# Editing a minibinder against an AAA domain-containing protein

Target, an AAA domain-containing protein: MGESGAMGEAGSMREKGLSGTLPATSAEMSRLLTAVRRGRVLTVAGAFREPRSLLVREIARRIASNFYDGVAVVAMNPQHGGYGVRELTAELGSVPGMQAPSRGTANAASWLAERDMLLVLDGAEQLGPDALAWLRNLLTVAPGLRILAAGRSPLAFEQERIHRL

Starting binder: SSVEFYIDEKLKRDIQEVEKRLIALGEVKPLSHPKPADLNRHVSETLEELGLGNYTVDNAYQIGLAYVRRNRDRFS

Folding the sequences together gives this model.
Amino acid sequence: MGESGAMGEAGSMREKGLSGTLPATSAEMSRLLTAVRRGRVLTVAGAFREPRSLLVREIARRIASNFYDGVAVVAMNPQHGGYGVRELTAELGSVPGMQAPSRGTANAASWLAERDMLLVLDGAEQLGPDALAWLRNLLTVAPGLRILAAGRSPLAFEQERIHRL
Amino acid sequence: SSVEFYIDEKLKRDIQEVEKRLIALGEVKPLSHPKPADLNRHVSETLEELGLGNYTVDNAYQIGLAYVRRNRDRFS
């Protein structure tokens, strides 16, 4: 993961069966979309990176109109060795309208606190303890923010719902 | 190193027009009514008046709630 979309894995190619079928039935997809809308944190947990990534990217595409400020998918590189707060907020700096100063983790939190946005964390096992703590705190001050995570295991957040693959 | 971003820009612009209309009319009430159905109806009726009535009731409701939550001070 982390390879740019050279094969269009996030695009229409998955509808043509080239990247495979979504690892969710239509009924499961409907429940997942509802869970994202109504909850604070939904985690897609499973051993294999590609099915998790395929599913959360499809959710992001389908649910974008439910978030006034949109959906941001952070694709974490499995070879990176860990994402702390600085690395996570640097990635978020690519979100349109966000000014993520290189030292401004508080500025990132302040901006996100006012968003109606879904944050998709693809590769959440790459998040270090400080990044997880930062995200927990962000959820307490950002009532319009939702998290959709894809990782090997749950985030262990208080209001986390888990979908296992 | 890479972020993908998905947003419905047309919907966002349409909701901004609804926001302008609700503010100008002073008619969006804070959530004093306990049921969300009244807010959803007000948002849906405003969308219809502006010629934006193609949105589903559920979509309009979700966006209206998000708008009111972000602008609570202006509607209380």
């Amino acid at each position: 993961m982390g390879e740019s979309g050279a094969m269009g894995e996030a695009g229409s190619m998955r509808e043509k069966g080239l990247s495979g079928t979504l690892p969710a039935t239509s009924a499961e997809m409907s429940r997942l979309l509802t869970a994202v809308r109504r909850g604070r944190v939904l985690t897609v947990a499973g051993a294999f990176r590609e099915p998790r990534s395929l599913l959360v990217r499809e959710i992001a595409r389908r649910i974008a109109s439910n978030f006034y400020d949109g959906v941001a998918v952070v694709a974490m590189n499995p070879q990176h060795g860990g994402y702390g707060v600085r690395e996570l907020t640097a990635e978020l700096g690519s979100v349109p309208g966000m000014q993520a100063p290189s030292r401004g983790t508080a500025n990132a939190a302040s901006w996100l606190a006012e968003r109606d946005m879904l944050l998709v964390l693809d590769g959440a096992e790459q998040l270090g303890p400080d990044a997880l703590a930062w995200l927990r705190n962000l959820l307490t001050v950002a009532p319009g923010l939702r998290i959709l995570a894809a990782g090997r295991s749950p985030l262990a957040f208080e209001q986390e719902r888990i979908h296992r693959l | 190193s890479s972020v993908e971003f998905y947003i419905d820009e047309k919907l966002k612009r349409d909701i901004q027009e609804v926001e302008k209309r609700l503010i100008a009319l002073g008619e969006v009430k804070p959530l004093s009514h306990p049921k969300p159905a009244d807010l959803n109806r007000h948002v849906s009726e405003t969308l219809e008046e502006l010629g934006l009535g193609n949105y589903t009731v559920d979509n309009a409701y979700q966006i209206g709630l998000a708008y009111v939550r972000r602008n609570r001070d202006r509607f209380s």

All structures and binding effects here were computed, not measured, and experiments might show something different.

## Helix 2 of the binder

The first variant combined P36L and N40I in helix 2, where neither original residue made lasting contact with the target. Provided both edits were present, the binder's predicted hold tightened greatly, and this variant became the template. The binder shifted, and L36 and I40 both packed on target Y68. Binder H33 also reached target Y68 and D69, and binder S1 hydrogen-bonded to target S94, while binder I15 left Y68. Covering the tyrosine ring with nonpolar side chains probably helped, as may removing a proline from the helix.

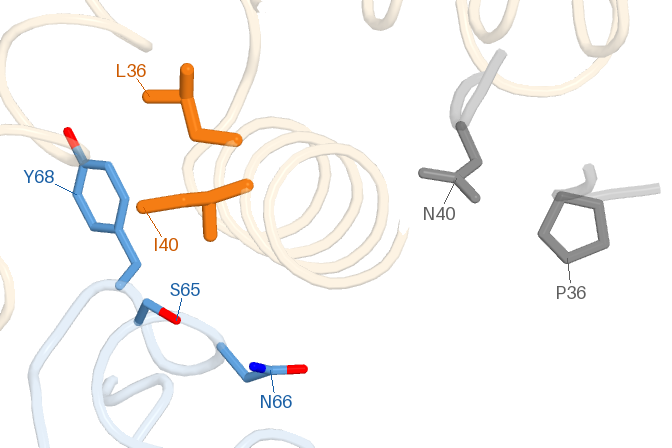
N40I and P36L near target S65, N66 and Y68, with the old binder laid onto the new pose, old side chains gray, new ones orange and target residues blue. These views use one predicted model apiece and draw its polar contacts as dashes; the text counts only contacts that most of the models share.

Next came L36F and E45L. Binder L36 had rested on target Y68, and binder E45 had formed salt bridges with target R37 and R38. The predicted outcome was a large loss of binding. F36 still met Y68 and L45 still touched target R37, but the salt bridges were gone, as were hydrogen bonds from binder Q16 and R41. Lost charge pairing or the bulkier ring could have been responsible.

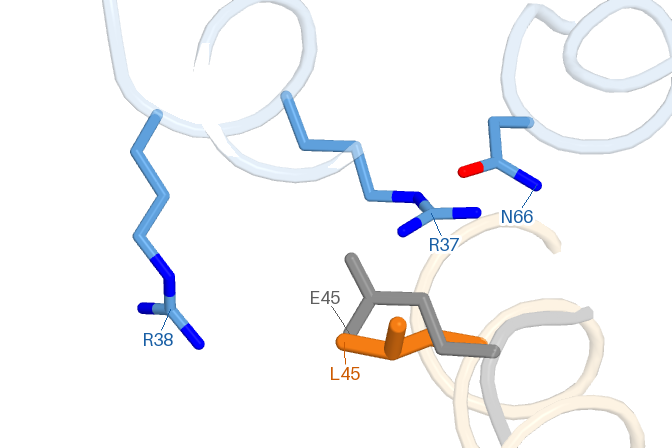
E45L beside target R37, R38 and N66.

H33F was paired with E45Q, again replacing the glutamate that bridged target R37 and R38. Binder H33 had packed on target Y68 and D116 and hydrogen-bonded to D69. This variant's modelled grip loosened sharply. F33 lay against target E114, R115 and D116, away from Y68 and D69, and Q45 touched target R37 without a salt bridge. Phenylalanine lacks histidine's hydrogen-bonding nitrogens, so it probably suited this acidic patch less well, though the lost charge at 45 may also have mattered.

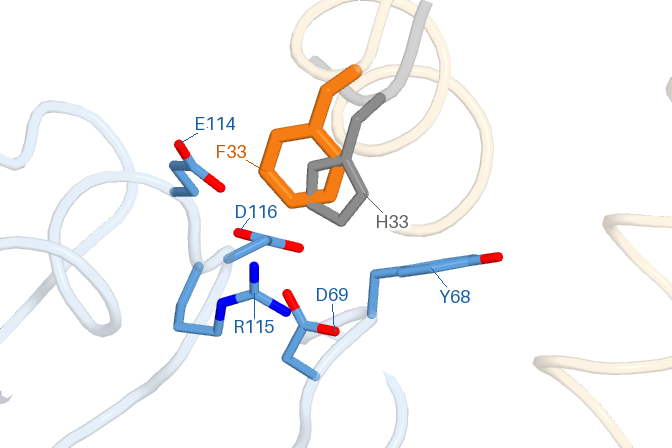
H33F among target Y68, D69, E114, R115 and D116.

Another variant carried Q16K, A37R and E45Q. Binder Q16 had hydrogen-bonded to target Y68, A37 had packed on target D116, and E45 had paired with the target arginines. With these edits engineered in, the target was predicted to find the binder a far looser partner. The new arginine packed on D116 and hydrogen-bonded to the backbone of target P143. However, K16 and Q45 only grazed their former partners, and binder S2 and H33 lost hydrogen bonds. The added bond apparently could not offset these losses.

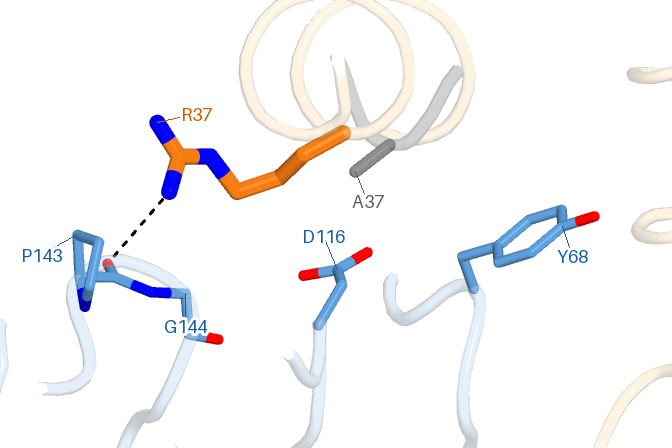
A37R with target Y68, D116, P143 and G144.

## Strand 1 and the length of helix 2

F5Y and E48D were tried together. Binder F5, in strand 1, had packed on target G70, V71, A72, V95 and P96, and binder E48 had formed a salt bridge with target R37. With both edits present, the predicted hold stayed about the same, and the template was kept. Y5 preserved the packing and added a hydrogen bond to the backbone of target D69, while D48 retained the salt bridge. The ring and the negative charge both survived, which likely explained the similar result.

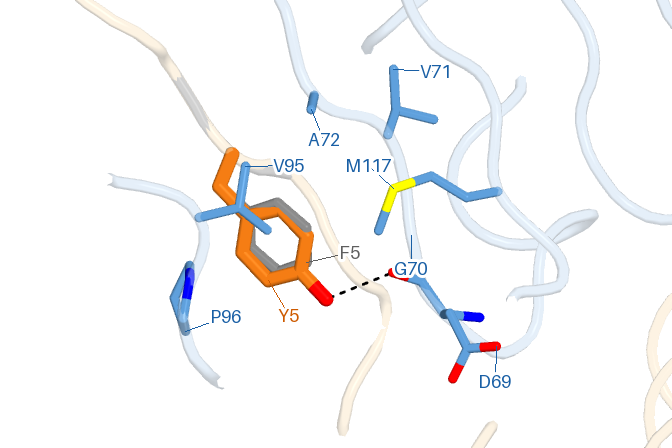
F5Y against target D69, G70, V71, A72, V95, P96 and M117.

The next variant combined P34A, L47I and I40N, which restored the starting asparagine. Of the residues replaced, only I40 had steadily touched the target, at Y68. The computed outcome was a gain in binding, and this became the template. N40 still packed on Y68 and now also hydrogen-bonded to the backbone of target S65, as did binder S44. Binder I15 returned to Y68, and binder K12 paired with target D69. An amide plausibly suited a site offering both a ring and a free backbone group. A34 and I47 made no lasting contact but may have helped the fold, so no single edit could be credited.

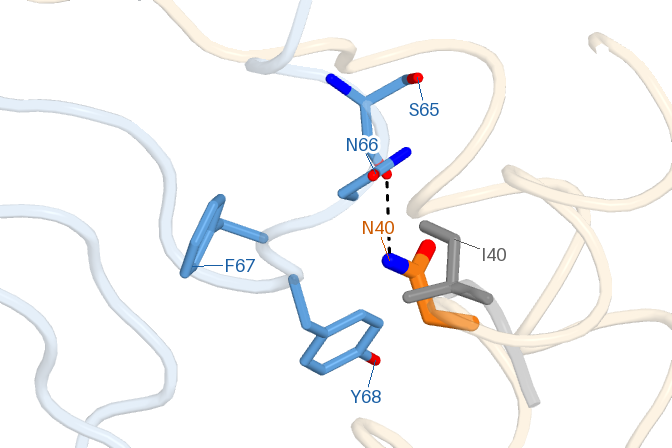
I40N beside target S65, N66, F67 and Y68.

F5P and I7V altered strand 1 and the following loop. Binder F5 had covered the patch around target V71 and V95, and I7 had rested on target D69 and G70. The variant's predicted grip loosened drastically, and no reliable bound arrangement emerged. Proline has neither an aromatic ring nor a backbone NH and fits poorly within strands, so it may have disrupted the pairing of binder and target strands. The smaller valine could have contributed.

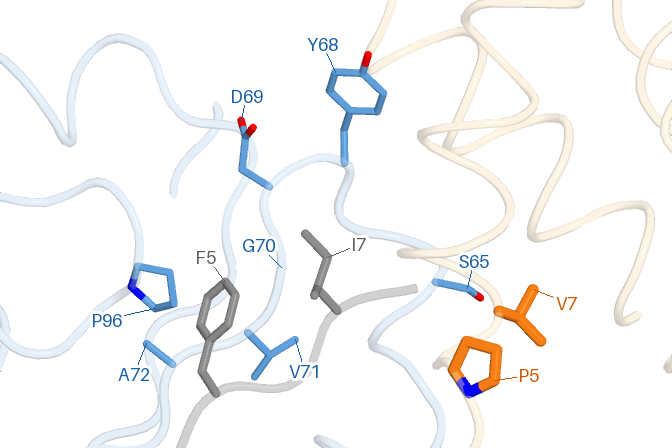
F5P and I7V laid onto the template's pose, near target S65, Y68, D69, G70, V71 and P96.

## The helices facing the target's S65 and D116

L11M was combined with A37K. Binder L11 had packed on target S65, and binder A37 on target D116. Given these edits, the target was expected to find the binder a much looser partner. M11 kept its contact, and K37 reached target Y68, D116 and the backbone of E114. Along strand 1, binder Y6 gained contacts with target R61 and A64 but left V73, while binder S2 and V3 lost target E91 and S94. As with arginine, a long side chain at 37 may have nudged the binder out of place.

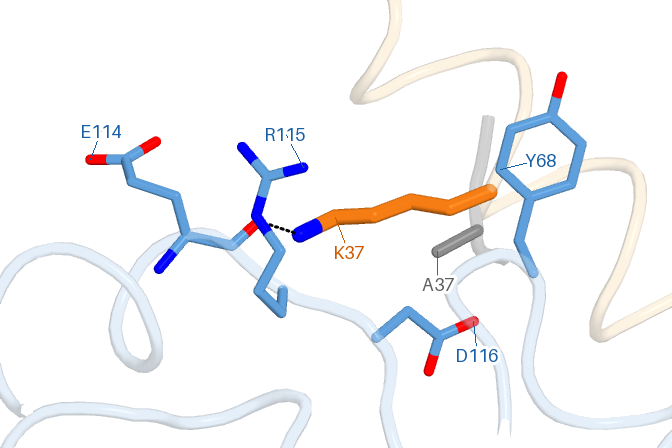
A37K among target Y68, E114, R115 and D116.

R41N and S44Q followed. Binder R41 had hydrogen-bonded to the backbone of target R37, while lying near the like-charged target R146. Binder S44 had hydrogen-bonded to the side chains and backbones of target S65 and N66. With this pair in place, the modelled hold loosened greatly. Both new residues merely brushed the target, and the bond from binder N40 to S65 and the salt bridge from binder K12 to target D69 disappeared. Serine's small size had probably allowed a close approach, and easing the charge repulsion at 41 did not evidently compensate.

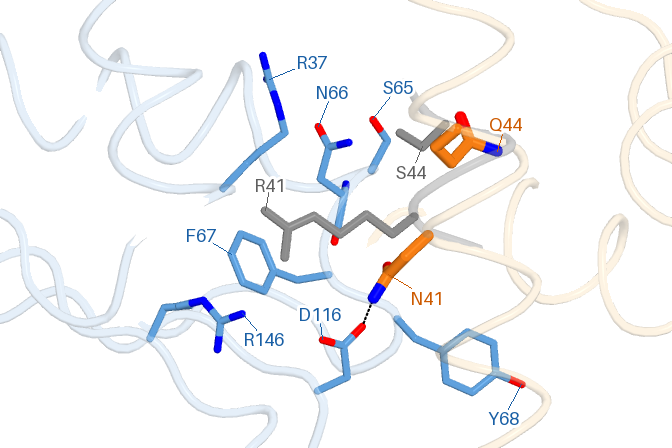
R41N and S44Q near target R37, S65, N66, F67, Y68, D116 and R146.

## Strand 1 and the face around the target's Y68

F5Y returned, this time with L36I. Binder F5 had lain on target G70, V71, A72, V95 and P96, and L36 on target Y68. The predicted outcome was no real change in binding, so the template stayed. Y5 again bonded to the backbone of target D69 and kept most of the packing, and I36 still met Y68, although binder S2 lost its bond to target E91. Both sites seemed to tolerate a close chemical relative.

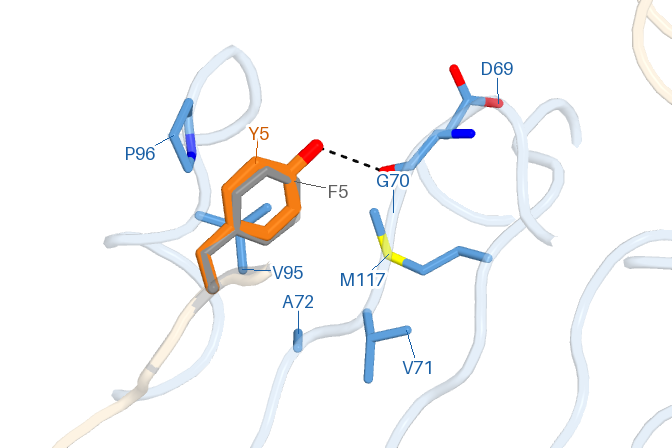
F5Y with target D69, G70, V71, A72, V95, P96 and M117.

I7E, L25K and N40H came together. Binder I7 had packed on target D69 and G70, L25 had no regular target partner, and N40 had touched target Y68 and bonded to the S65 backbone. This variant's computed grip loosened. E7 made only glancing contact, and K25 still had no steady partner. H40 packed on target N66, F67 and Y68 without the hydrogen bond, and binder I15 left Y68. Losing that bond, or placing an acid near D69, could have explained the decline.

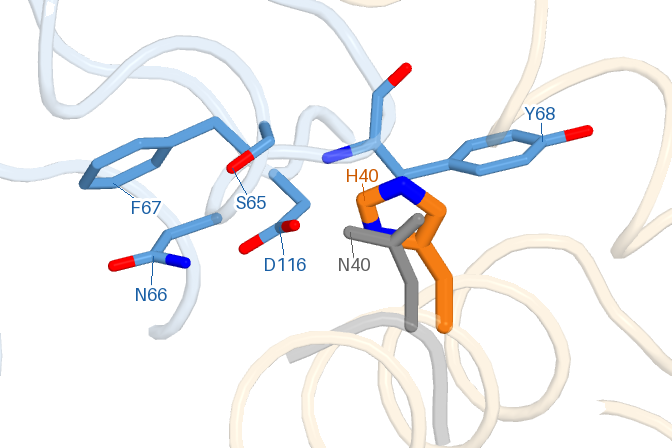
N40H beside target S65, N66, F67, Y68 and D116.

V3L and F5H both fell in strand 1. Binder V3 had packed on target V74, E91 and S94, next to the patch covered by F5. With these built in, the target was predicted to find the binder a far looser partner. The variant could not be placed on the target with confidence. Histidine is smaller and more polar than phenylalanine or tyrosine and probably covered target V71, V95 and P96 poorly, while leucine favors strands less than valine does.

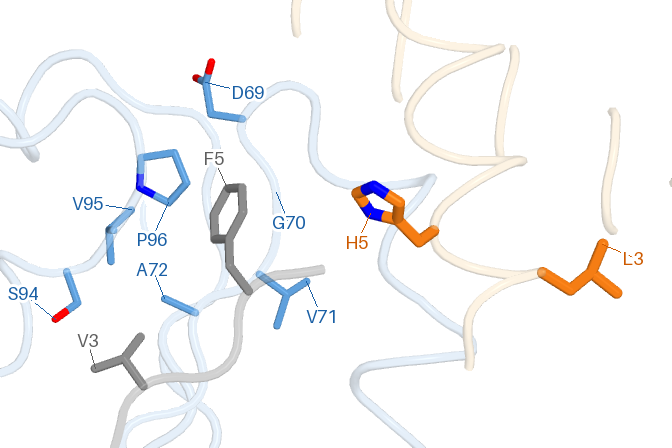
F5H and V3L laid onto the template's pose, near target D69, G70, V71, A72, S94, V95 and P96.

Then came D8I, A37L and S44N. Binder D8 had touched target S65, A37 had sat against target D116, and S44 had bonded to target S65 and N66. When all three edits were present, the predicted hold loosened severely. No dependable pose remained, so contacts could not identify the cause. Enlarging positions 37 and 44 had accompanied losses before, which suggested limited room at one or both.

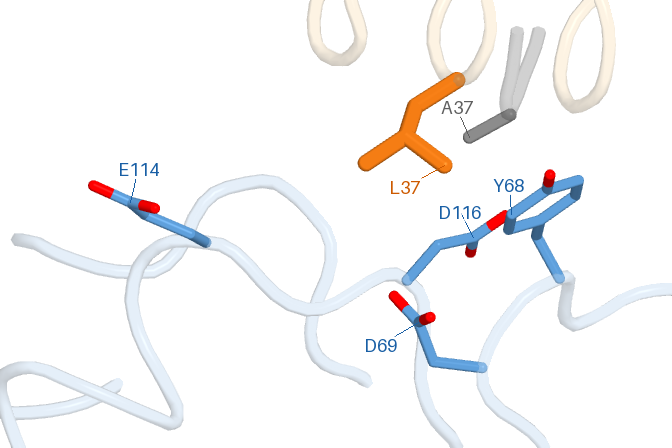
A37L near target Y68, D69, E114 and D116.

## The binder's N-terminal segment and its neighbors

S1A was paired with L11V. Binder S1 had hydrogen-bonded to target S94, and L11 had packed on target S65. The modelled outcome was a large loss of binding. A1 moved to target Y83 and E91, V11 still touched S65, and binder E49 gained a salt bridge with target R38. Meanwhile, binder S2, V3 and Y6 lost contacts with target E91, S94 and R61, respectively. The serine hydroxyl may have positioned the strand's end, or valine may have unsettled helix 1.

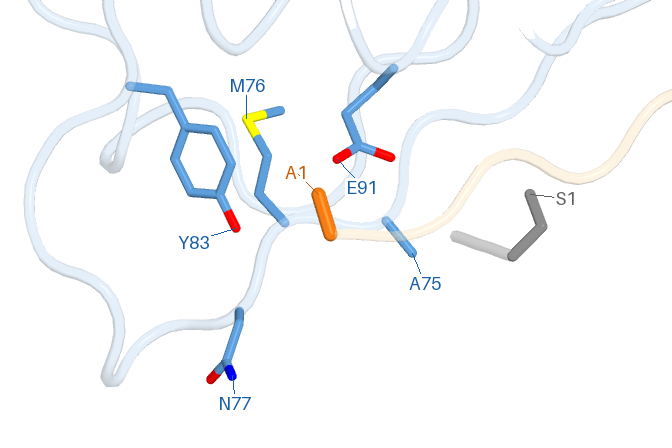
S1A near target A75, M76, N77, Y83 and E91, with the old binder laid onto the new pose.

E4Y, D8F and R41Q formed another variant. Binder E4 had made a salt bridge with target R57 and a backbone bond with V73. Binder D8 had touched target S65, and R41 had bonded to the backbone of target R37. The expected grip loosened sharply. Y4 kept the backbone bond and packed on V73, and F8 met S65, but the salt bridge vanished and Q41 scarcely reached the target. Aromatic packing apparently did not replace the lost polar interactions.

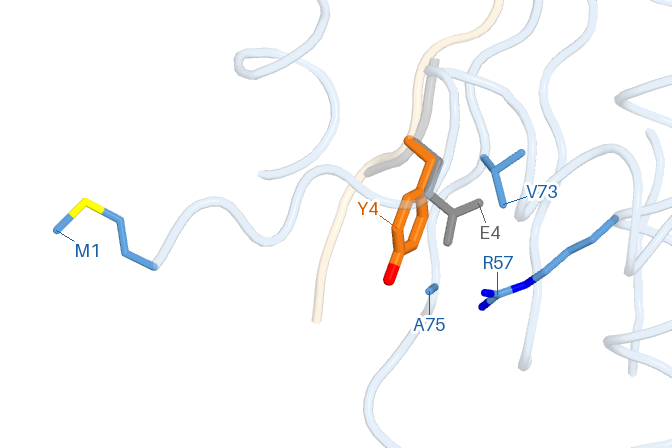
E4Y beside target M1, R57, V73 and A75.

Y6S was tried with L36F and E45R. Binder Y6 had packed on target A60, R61, V71 and V73, with a backbone bond to V71. Binder L36 had rested on target Y68, while E45 only skimmed target R37 and N66 in this template. With these edits, the target was predicted to find the binder a much looser partner, and no trustworthy pose was found. Serine could not supply the tyrosine's broad packing surface, a plausible cause, though the ring at 36 or a positive charge near target R37 could also have hurt.

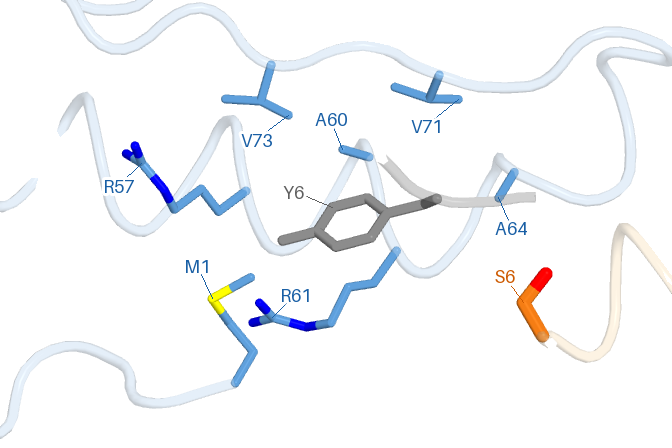
Y6S laid onto the template's pose, near target M1, R57, A60, R61, A64, V71 and V73.

## The whole interface

The best design was the template made by P34A, I40N and L47I. It differed from the start by P34A, P36L and L47I, with a confidently modelled interface and far better predicted binding.

Final binder: SSVEFYIDEKLKRDIQEVEKRLIALGEVKPLSHAKLADLNRHVSETIEELGLGNYTVDNAYQIGLAYVRRNRDRFS

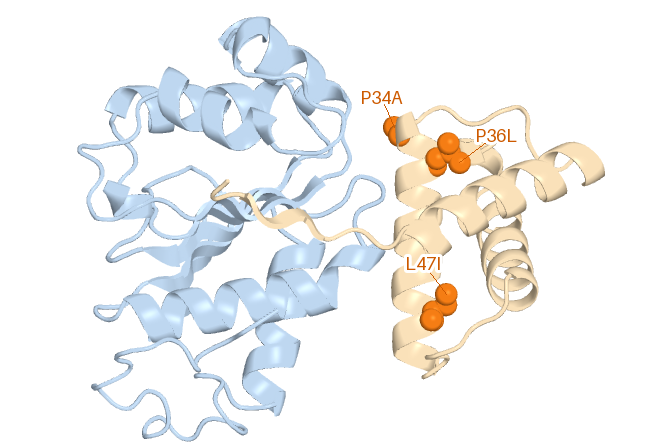
The final complex, with the target pale blue, the binder pale orange and side chains that differ from the start as orange spheres.

Because every variant combined edits, preferences at single positions remained inferences. The predictions favored a binder strand paired through its backbone with target V71, V73 and A75. That strand carried serines at 1 and 2, valine at 3, an acid at 4 facing target R57, phenylalanine or tyrosine at 5, and a large aromatic at 6.

They also favored surrounding target Y68 with binder K12, I15, Q16, H33, N40 and leucine or isoleucine at 36, with K12 and H33 also engaging target D69. Along helix 2, the preferred pattern was alanine at 37, arginine at 41, serine at 44 against target S65 and N66, and acids at 45 and 48 near the target's arginines.

The changes to avoid, by these predictions, were proline or histidine at 5, a small residue at 6, phenylalanine at 33 or 36, larger side chains at 37 or 44, and trading established hydrogen bonds or salt bridges for extra bulk.